# Mutations in a minibinder against a Rap1a/Tai family immunity protein

The binder covers a largely helical surface on a Rap1a/Tai family immunity protein from the Burkholderia cepacia complex, where two helices and their adjoining loops present a mix of nonpolar and polar groups. All structures and binding effects described here come from computation, not measurement.

Target sequence: MKRLLVSAMTATVCAQALAADGNELYGWLTSADPMTQMRALGYVQGVLDQDHFSGEAEKFLVAKGAPASPMKHVCRPNGQTGQQIVDIVRRELEQHPEDRTEPGAQIVWSAFVTAFPCRS

Starting binder, 91 residues: DDDDDDDEEMFKNFMSEEVVDFLEEHPDIRDLVLELYRALRSYLLNGPFTAGSLSFGEEQMTKLFKALEESDDPDELIDSLKEIIEEVESA

A model of the two together, with the target as the first chain:
Amino acid sequence: MKRLLVSAMTATVCAQALAADGNELYGWLTSADPMTQMRALGYVQGVLDQDHFSGEAEKFLVAKGAPASPMKHVCRPNGQTGQQIVDIVRRELEQHPEDRTEPGAQIVWSAFVTAFPCRS
Amino acid sequence: DDDDDDDEEMFKNFMSEEVVDFLEEHPDIRDLVLELYRALRSYLLNGPFTAGSLSFGEEQMTKLFKALEESDDPDELIDSLKEIIEEVESA
């Protein structure tokens, strides 16, 4: 059986996850394939994690005397489902099809900062 | 006829042609893989959006690919697939 079945995984060429645009992200978000769906959810997680880190770094710098930044950040409630995450980004892409050539990270961040802005 | 092309496209994204041909020759195993896909998709969407949920999903797909690569016979593969499905559905 091992010799009859070659590895099921195909190596993904090139790391272009940050260069993915809204068209690619839309296809991932609407896929029935759980591998592709995990790609989409992982992409969104990465964008939101970076926003959280940058927000915490800004708070630290302000505490050390830096001026406050006008940059908006995302403040999500706990317990959001994977479906809610998909719906937020999918709705943004469906409502603004003219923006689907923009970077996926920009689209995700914009959707979440609009829906869940932090107070500051 | 109905959504068969969608099922084949789903497998072709991440599976070699040899694995796809094997699943076509073994519809009972193919149906279990589809059942696992549906269960995992439901887990990811209906559960909380966390790094833990994504890690669990990746772990289950890794188990699927290892079973496809390493199982010695179809009956052993069927048992492995049923175990993975039960883990996902009980999570």

The site runs from target Ser31 to Leu48 and also includes Arg76 and the stretch from Gln80 to Val86. The binder meets it with helices 1, 3 and 4 and the loop between the last two. Each design is made from, and compared with, the best design so far.

## 1. Phe49Glu

Phe49Glu is predicted to impair binding severely. In the binder's loop, Phe49 packs against target Leu41, Val44, Gln45, Arg76 and Ile85, and its backbone hydrogen-bonds to that of Gln80. Glutamate yields no reliable pose, probably because a small, charged side chain cannot replace a ring in this largely nonpolar pocket.

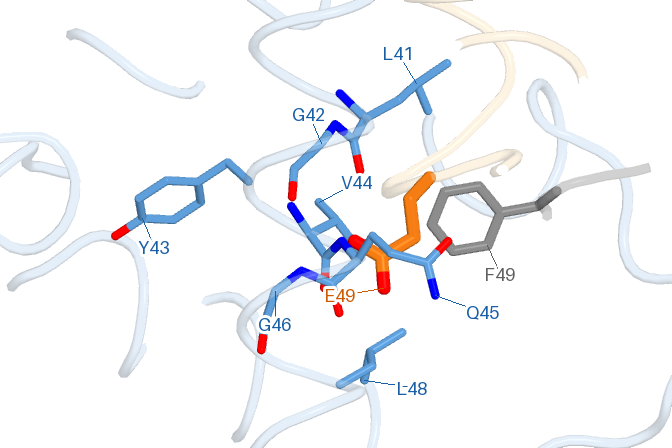
Phe49Glu overlaid on the earlier pose near target Leu41, Val44 and Gln45, with the old side chain gray, the new one orange and target residues blue. Each close-up shows one of several predicted models, with close polar atoms joined by dashes; the discussion ignores those that don't recur across predictions.

## 2. Leu45Gln + Asp72Met

With Leu45Gln + Asp72Met, computed binding goes down. Leu45, in binder helix 3, rests on target Gln37 and Gln83 and makes backbone hydrogen bonds with Gly82 and Gln83. Glutamine keeps only the bond to Gln83. Binder Asp72 merely grazes target Met1, and its replacement has no lasting contact. The loss of leucine's fit is the likelier cause, though it is not isolated.

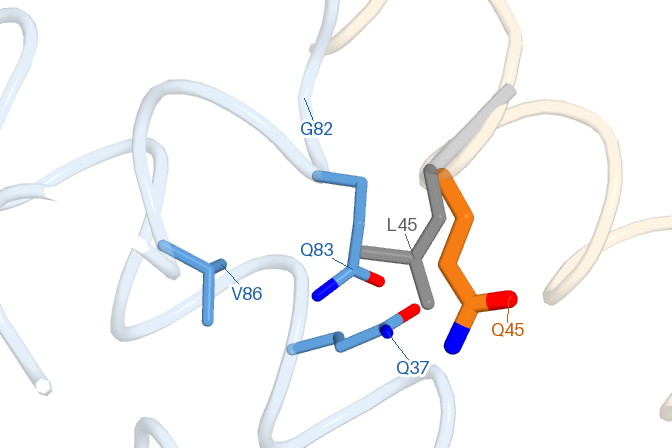
Leu45Gln beside target Gln37, Gly82 and Gln83.

## 3. Met61Lys

Met61Lys is computed to be highly unfavorable. Met61, in binder helix 4, lies against target Met35 and Met38, whereas the lysine variant cannot be placed with confidence. Lysine is similarly long and flexible, but its charge is presumably costly to bury between methionines.

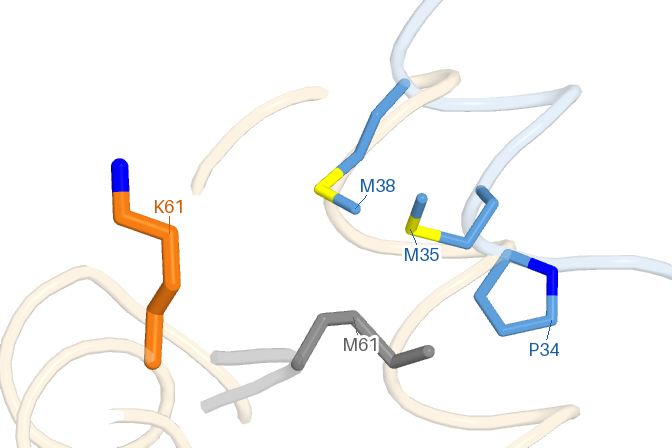
Met61Lys overlaid on the earlier pose near target Pro34, Met35 and Met38.

## 4. Arg38Gln + Thr50Ser

Arg38Gln + Thr50Ser is predicted to improve binding. Binder position 38, in helix 3, has no steady contact with the target before or after, and loop position 50 only brushes target Gln45 as either threonine or serine. These contacts do not explain the gain. Both mutations carry forward in the best design so far.

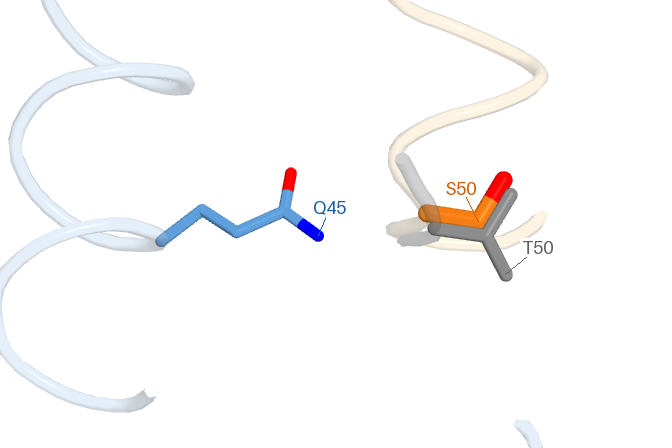
Thr50Ser beside target Gln45.

## 5. Leu45Ile + Glu58Met

The Leu45Ile + Glu58Met design is expected to be a much weaker binder. Isoleucine retains leucine's packing and backbone hydrogen bonds, while methionine in helix 4 adds packing on target Met35 and Met38, where glutamate scarcely reached Met38. The contacts offer no explanation, although isoleucine's branching near the backbone may suit the helix less well.

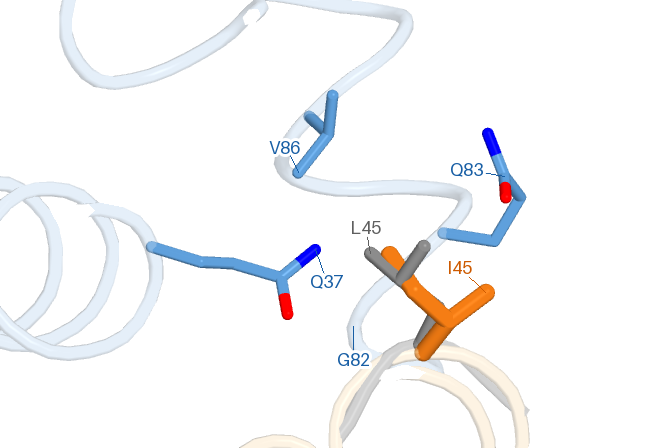
Leu45Ile beside target Gln37, Gly82 and Gln83.

## 6. Tyr37Glu

Computed binding falls sharply with Tyr37Glu. Both side chains reach from binder helix 3 to target Pro34, but glutamate puts a negative charge near target Asp33. Binder Asn13 loses its hydrogen bond to Asp33, while binder Arg41 gains one to the backbone of target Ala32. Losing the broad ring against proline plausibly hurts, with charge repulsion adding to the cost.

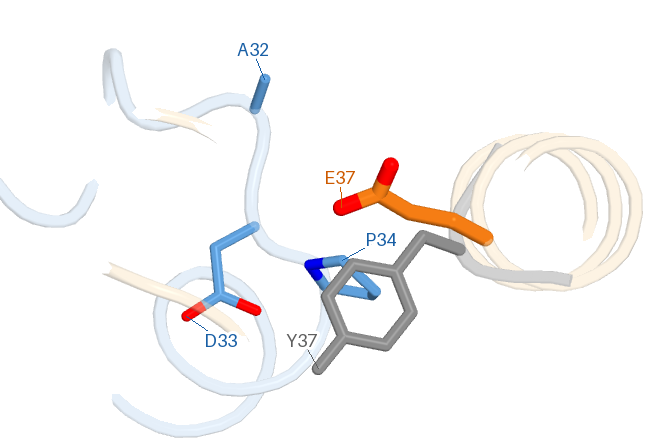
Tyr37Glu beside target Ala32, Asp33 and Pro34.

## 7. Phe49Leu

Phe49Leu is predicted to be strongly deleterious. Leucine still touches target Leu41 and Ile85 and keeps the backbone bond to Gln80, but loses Val44, Gln45 and Arg76. A new contact between binder Pro48 and target Gly79 does not compensate. Nonpolar character alone seems insufficient without the ring's size and shape.

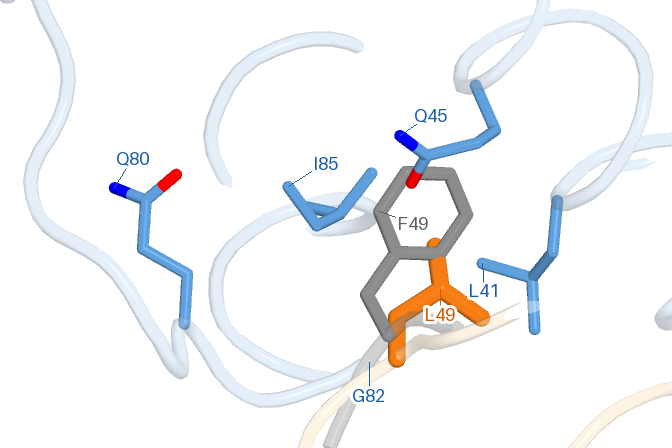
Phe49Leu near target Leu41, Gln45 and Ile85, with the old binder overlaid on the new pose.

## 8. Phe49Tyr + Ala51Tyr

Phe49Tyr + Ala51Tyr is predicted to impair binding greatly, and no dependable pose emerges. The phenylalanine pocket may have no room for a hydroxyl group. Alternatively, tyrosine may be too bulky at binder position 51 in helix 4, where alanine just reaches target Gln45.

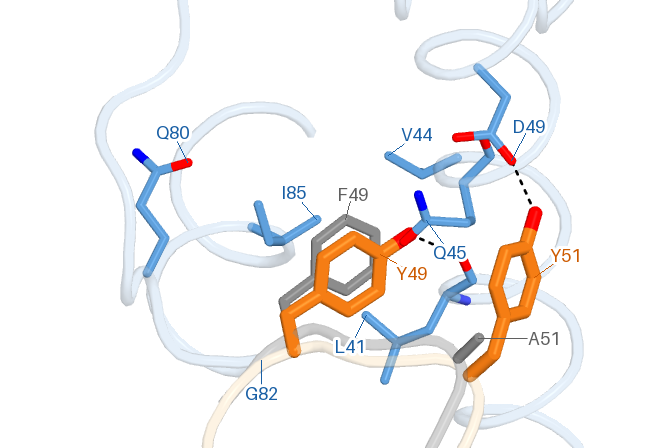
Phe49Tyr + Ala51Tyr near target Leu41, Val44, Gln45 and Ile85.

## 9. Tyr37His + Arg41Ile

Tyr37His + Arg41Ile is computed to be very unfavorable. Beforehand, binder Tyr37 covers target Pro34, while binder Arg41, a helical turn away, packs on target Ala32 and hydrogen-bonds to the Ser31 backbone. The variant has no trustworthy pose. Histidine offers a smaller, more polar ring and isoleucine cannot donate a side-chain hydrogen bond, so either could be responsible.

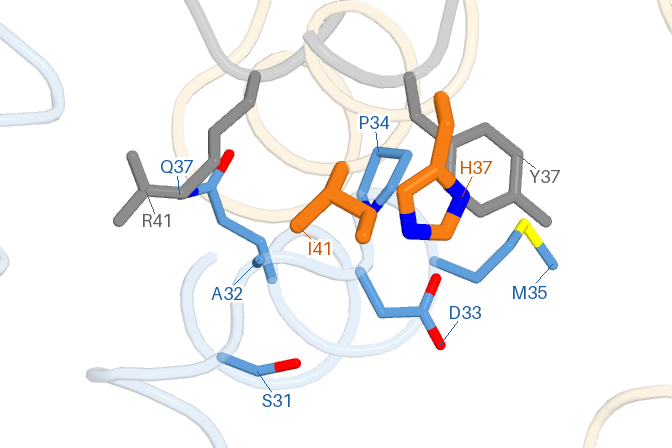
Tyr37His + Arg41Ile overlaid on the earlier pose near target Ser31, Ala32 and Pro34.

## 10. Leu54Val + Gly57Ala

Leu54Val + Gly57Ala is expected to give a far weaker binder. In helix 4, valine exchanges leucine's contacts with target Met38 and Leu41 for one with Gln45, and alanine loses glycine's faint contact with Met38. The binder shifts: helix 3 finds new contacts, but helix 1 loses its hold on target Ala32 and Asp33. Shorter reach at position 54 or added bulk at 57 could unseat it.

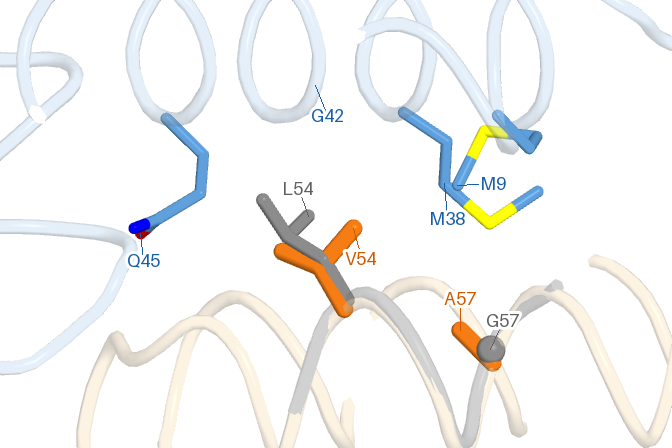
Leu54Val + Gly57Ala near target Met38, Gly42 and Gln45, with the old binder overlaid on the new pose.

## 11. Gly47Val + Ala51Ser

Gly47Val + Ala51Ser is predicted to be deleterious. Valine preserves the loop's backbone hydrogen bond to target Gly82, and serine, like alanine, only skims target Gln45. However, binder Phe49 loses target Arg76 as binder Pro48 meets target Gly79. The loop may depend on backbone angles that glycine adopts more easily than valine.

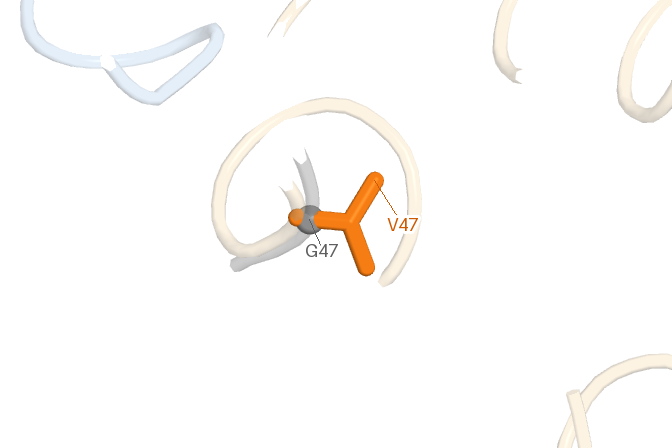
Gly47Val, with the old binder overlaid on the new pose and no target residue near enough to draw.

## 12. Arg41Leu + Glu58Gln

With Arg41Leu + Glu58Gln, computed binding drops steeply. Leucine abandons arginine's contacts with target Ser31 and Ala32 for Pro34, Gln37 and Met38, and glutamine loses glutamate's marginal contact with Met38. Helix 3 gains packing, but binder Met10, Asn13 and Phe14 lose contacts with target Ala32 and Asp33. Arginine's backbone hydrogen bond may help secure this edge of the site.

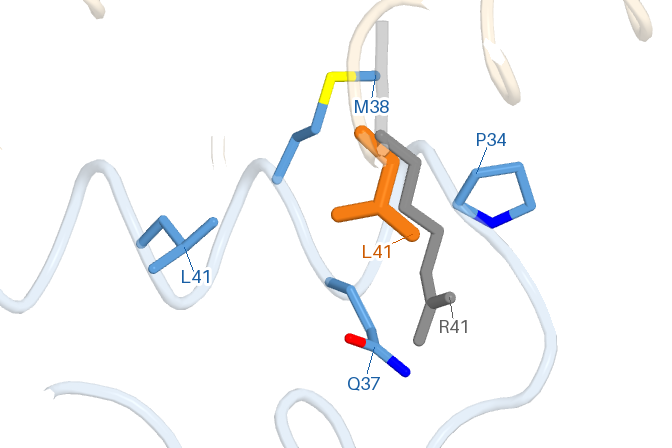
Arg41Leu near target Pro34, Gln37 and Met38, with the old binder overlaid on the new pose.

## 13. Leu44Tyr

Leu44Tyr is predicted to impair binding substantially. Tyrosine keeps this helix 3 position on target Met38 and also reaches target Leu41. Meanwhile, binder Leu40, Arg41 and Leu45 lose their packing on target Pro34, Ala32 and Gln37, respectively. The larger ring appears to wedge the helix away from the surface.

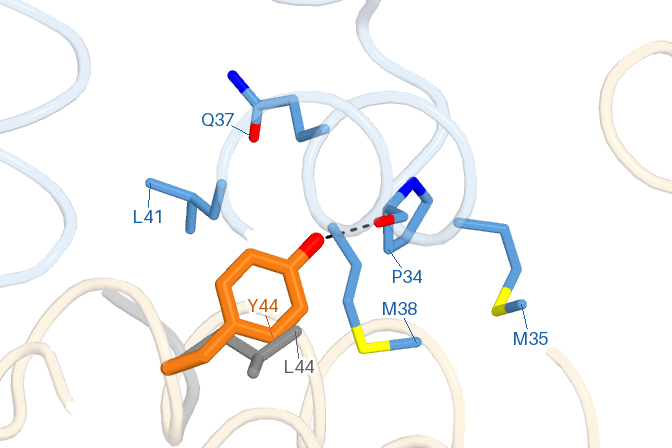
Leu44Tyr near target Met38 and Leu41, with the old binder overlaid on the new pose.

## 14. Leu40Met

Leu40Met is predicted to be beneficial. Methionine in helix 3 packs on target Pro34, as leucine does. Binder Arg41 and Met61 now also contact that proline, and Arg41 hydrogen-bonds to the backbone of target Ala32. The flexible, unbranched side chain may let its neighbors settle closer. Met40 is retained in the best design so far.

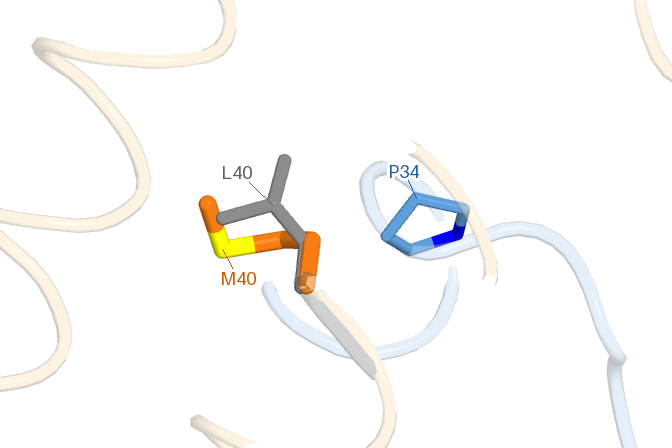
Leu40Met beside target Pro34.

## 15. Ala51Ser

Ala51Ser is predicted to be neutral and is not kept. Both small side chains barely reach target Gln45. This points to Gly47Val as the cause of the decline in design 11, although that design lacked Met40.

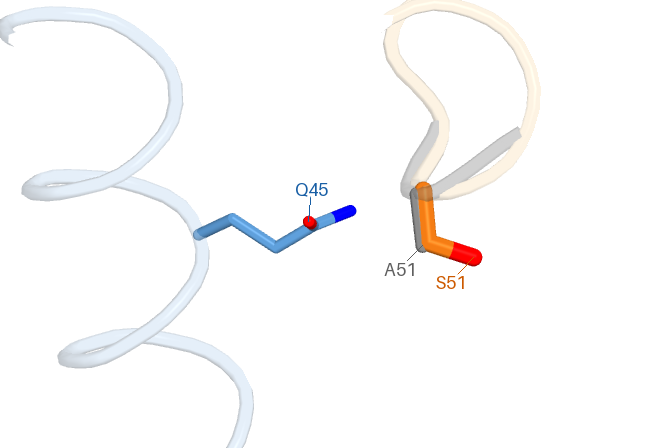
Ala51Ser near target Gln45, with the old binder overlaid on the new pose.

## 16. Glu17Pro + Arg41Leu

Glu17Pro + Arg41Leu is computed to be strongly unfavorable. Position 17, in binder helix 2, makes no consistent target contact as either residue. Leucine again lies on target Pro34, Gln37 and Met38, without arginine's bond to the Ala32 backbone. The pose moves, and binder Phe14 leaves target Asp33 for Thr36 and Arg39. Helix 1 loses the same contacts as in design 12, implicating Arg41Leu, though proline could also distort the binder.

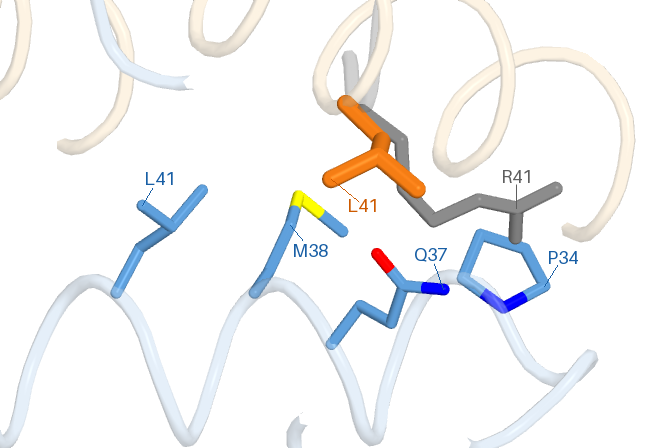
Arg41Leu near target Pro34, Gln37 and Met38, with the old binder overlaid on the new pose.

## 17. Tyr37Ala + Pro74Val

The Tyr37Ala + Pro74Val design is expected to be a considerably weaker binder, and its pose is uncertain. Pro74, in binder helix 5, has no stable target contact, whereas alanine removes the ring covering target Pro34. That loss is the likelier cause, consistent with the other mutations of Tyr37.

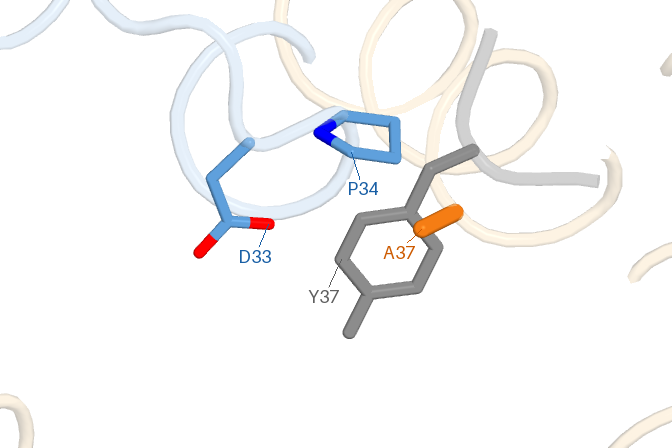
Tyr37Ala overlaid on the earlier pose near target Asp33 and Pro34.

## The final design

The best design overall is design 14, carrying Arg38Gln + Leu40Met + Thr50Ser. It is predicted to bind far better than the starting binder, with a confidently modelled interface.

Final sequence: DDDDDDDEEMFKNFMSEEVVDFLEEHPDIRDLVLELYQAMRSYLLNGPFSAGSLSFGEEQMTKLFKALEESDDPDELIDSLKEIIEEVESA

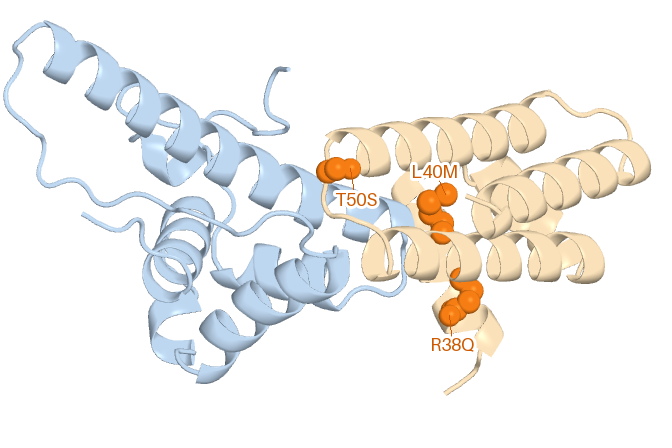
The final complex, with the target pale blue, the binder pale orange and side chains that differ from the start shown as orange spheres.

## What the target wants

The predictions favor phenylalanine at binder position 49, filling the pocket lined by target Leu41, Val44, Gln45, Arg76 and Ile85. Nearby, binder Leu45, Gly47 and Phe49 make backbone hydrogen bonds to target Gln80, Gly82 and Gln83. Leucine at 45 and glycine at 47 appear preferable, on evidence from paired mutations.

Around target Pro34, the predictions favor a tyrosine ring at binder position 37, flexible methionine at 40 and, less certainly, arginine at 41 to bond with the target backbone. Binder Met10, Asn13 and Phe14 hold the adjacent target Ala32 and Asp33. Target Met35 and Met38 suit the nonpolar side chains of binder Leu44, Leu54, Met61 and Phe65.

The changes to avoid are charge at binder positions 37, 49 or 61, a smaller side chain at 49, and aromatic bulk at 44. New contacts are not predicted to help when they come at the expense of this arrangement.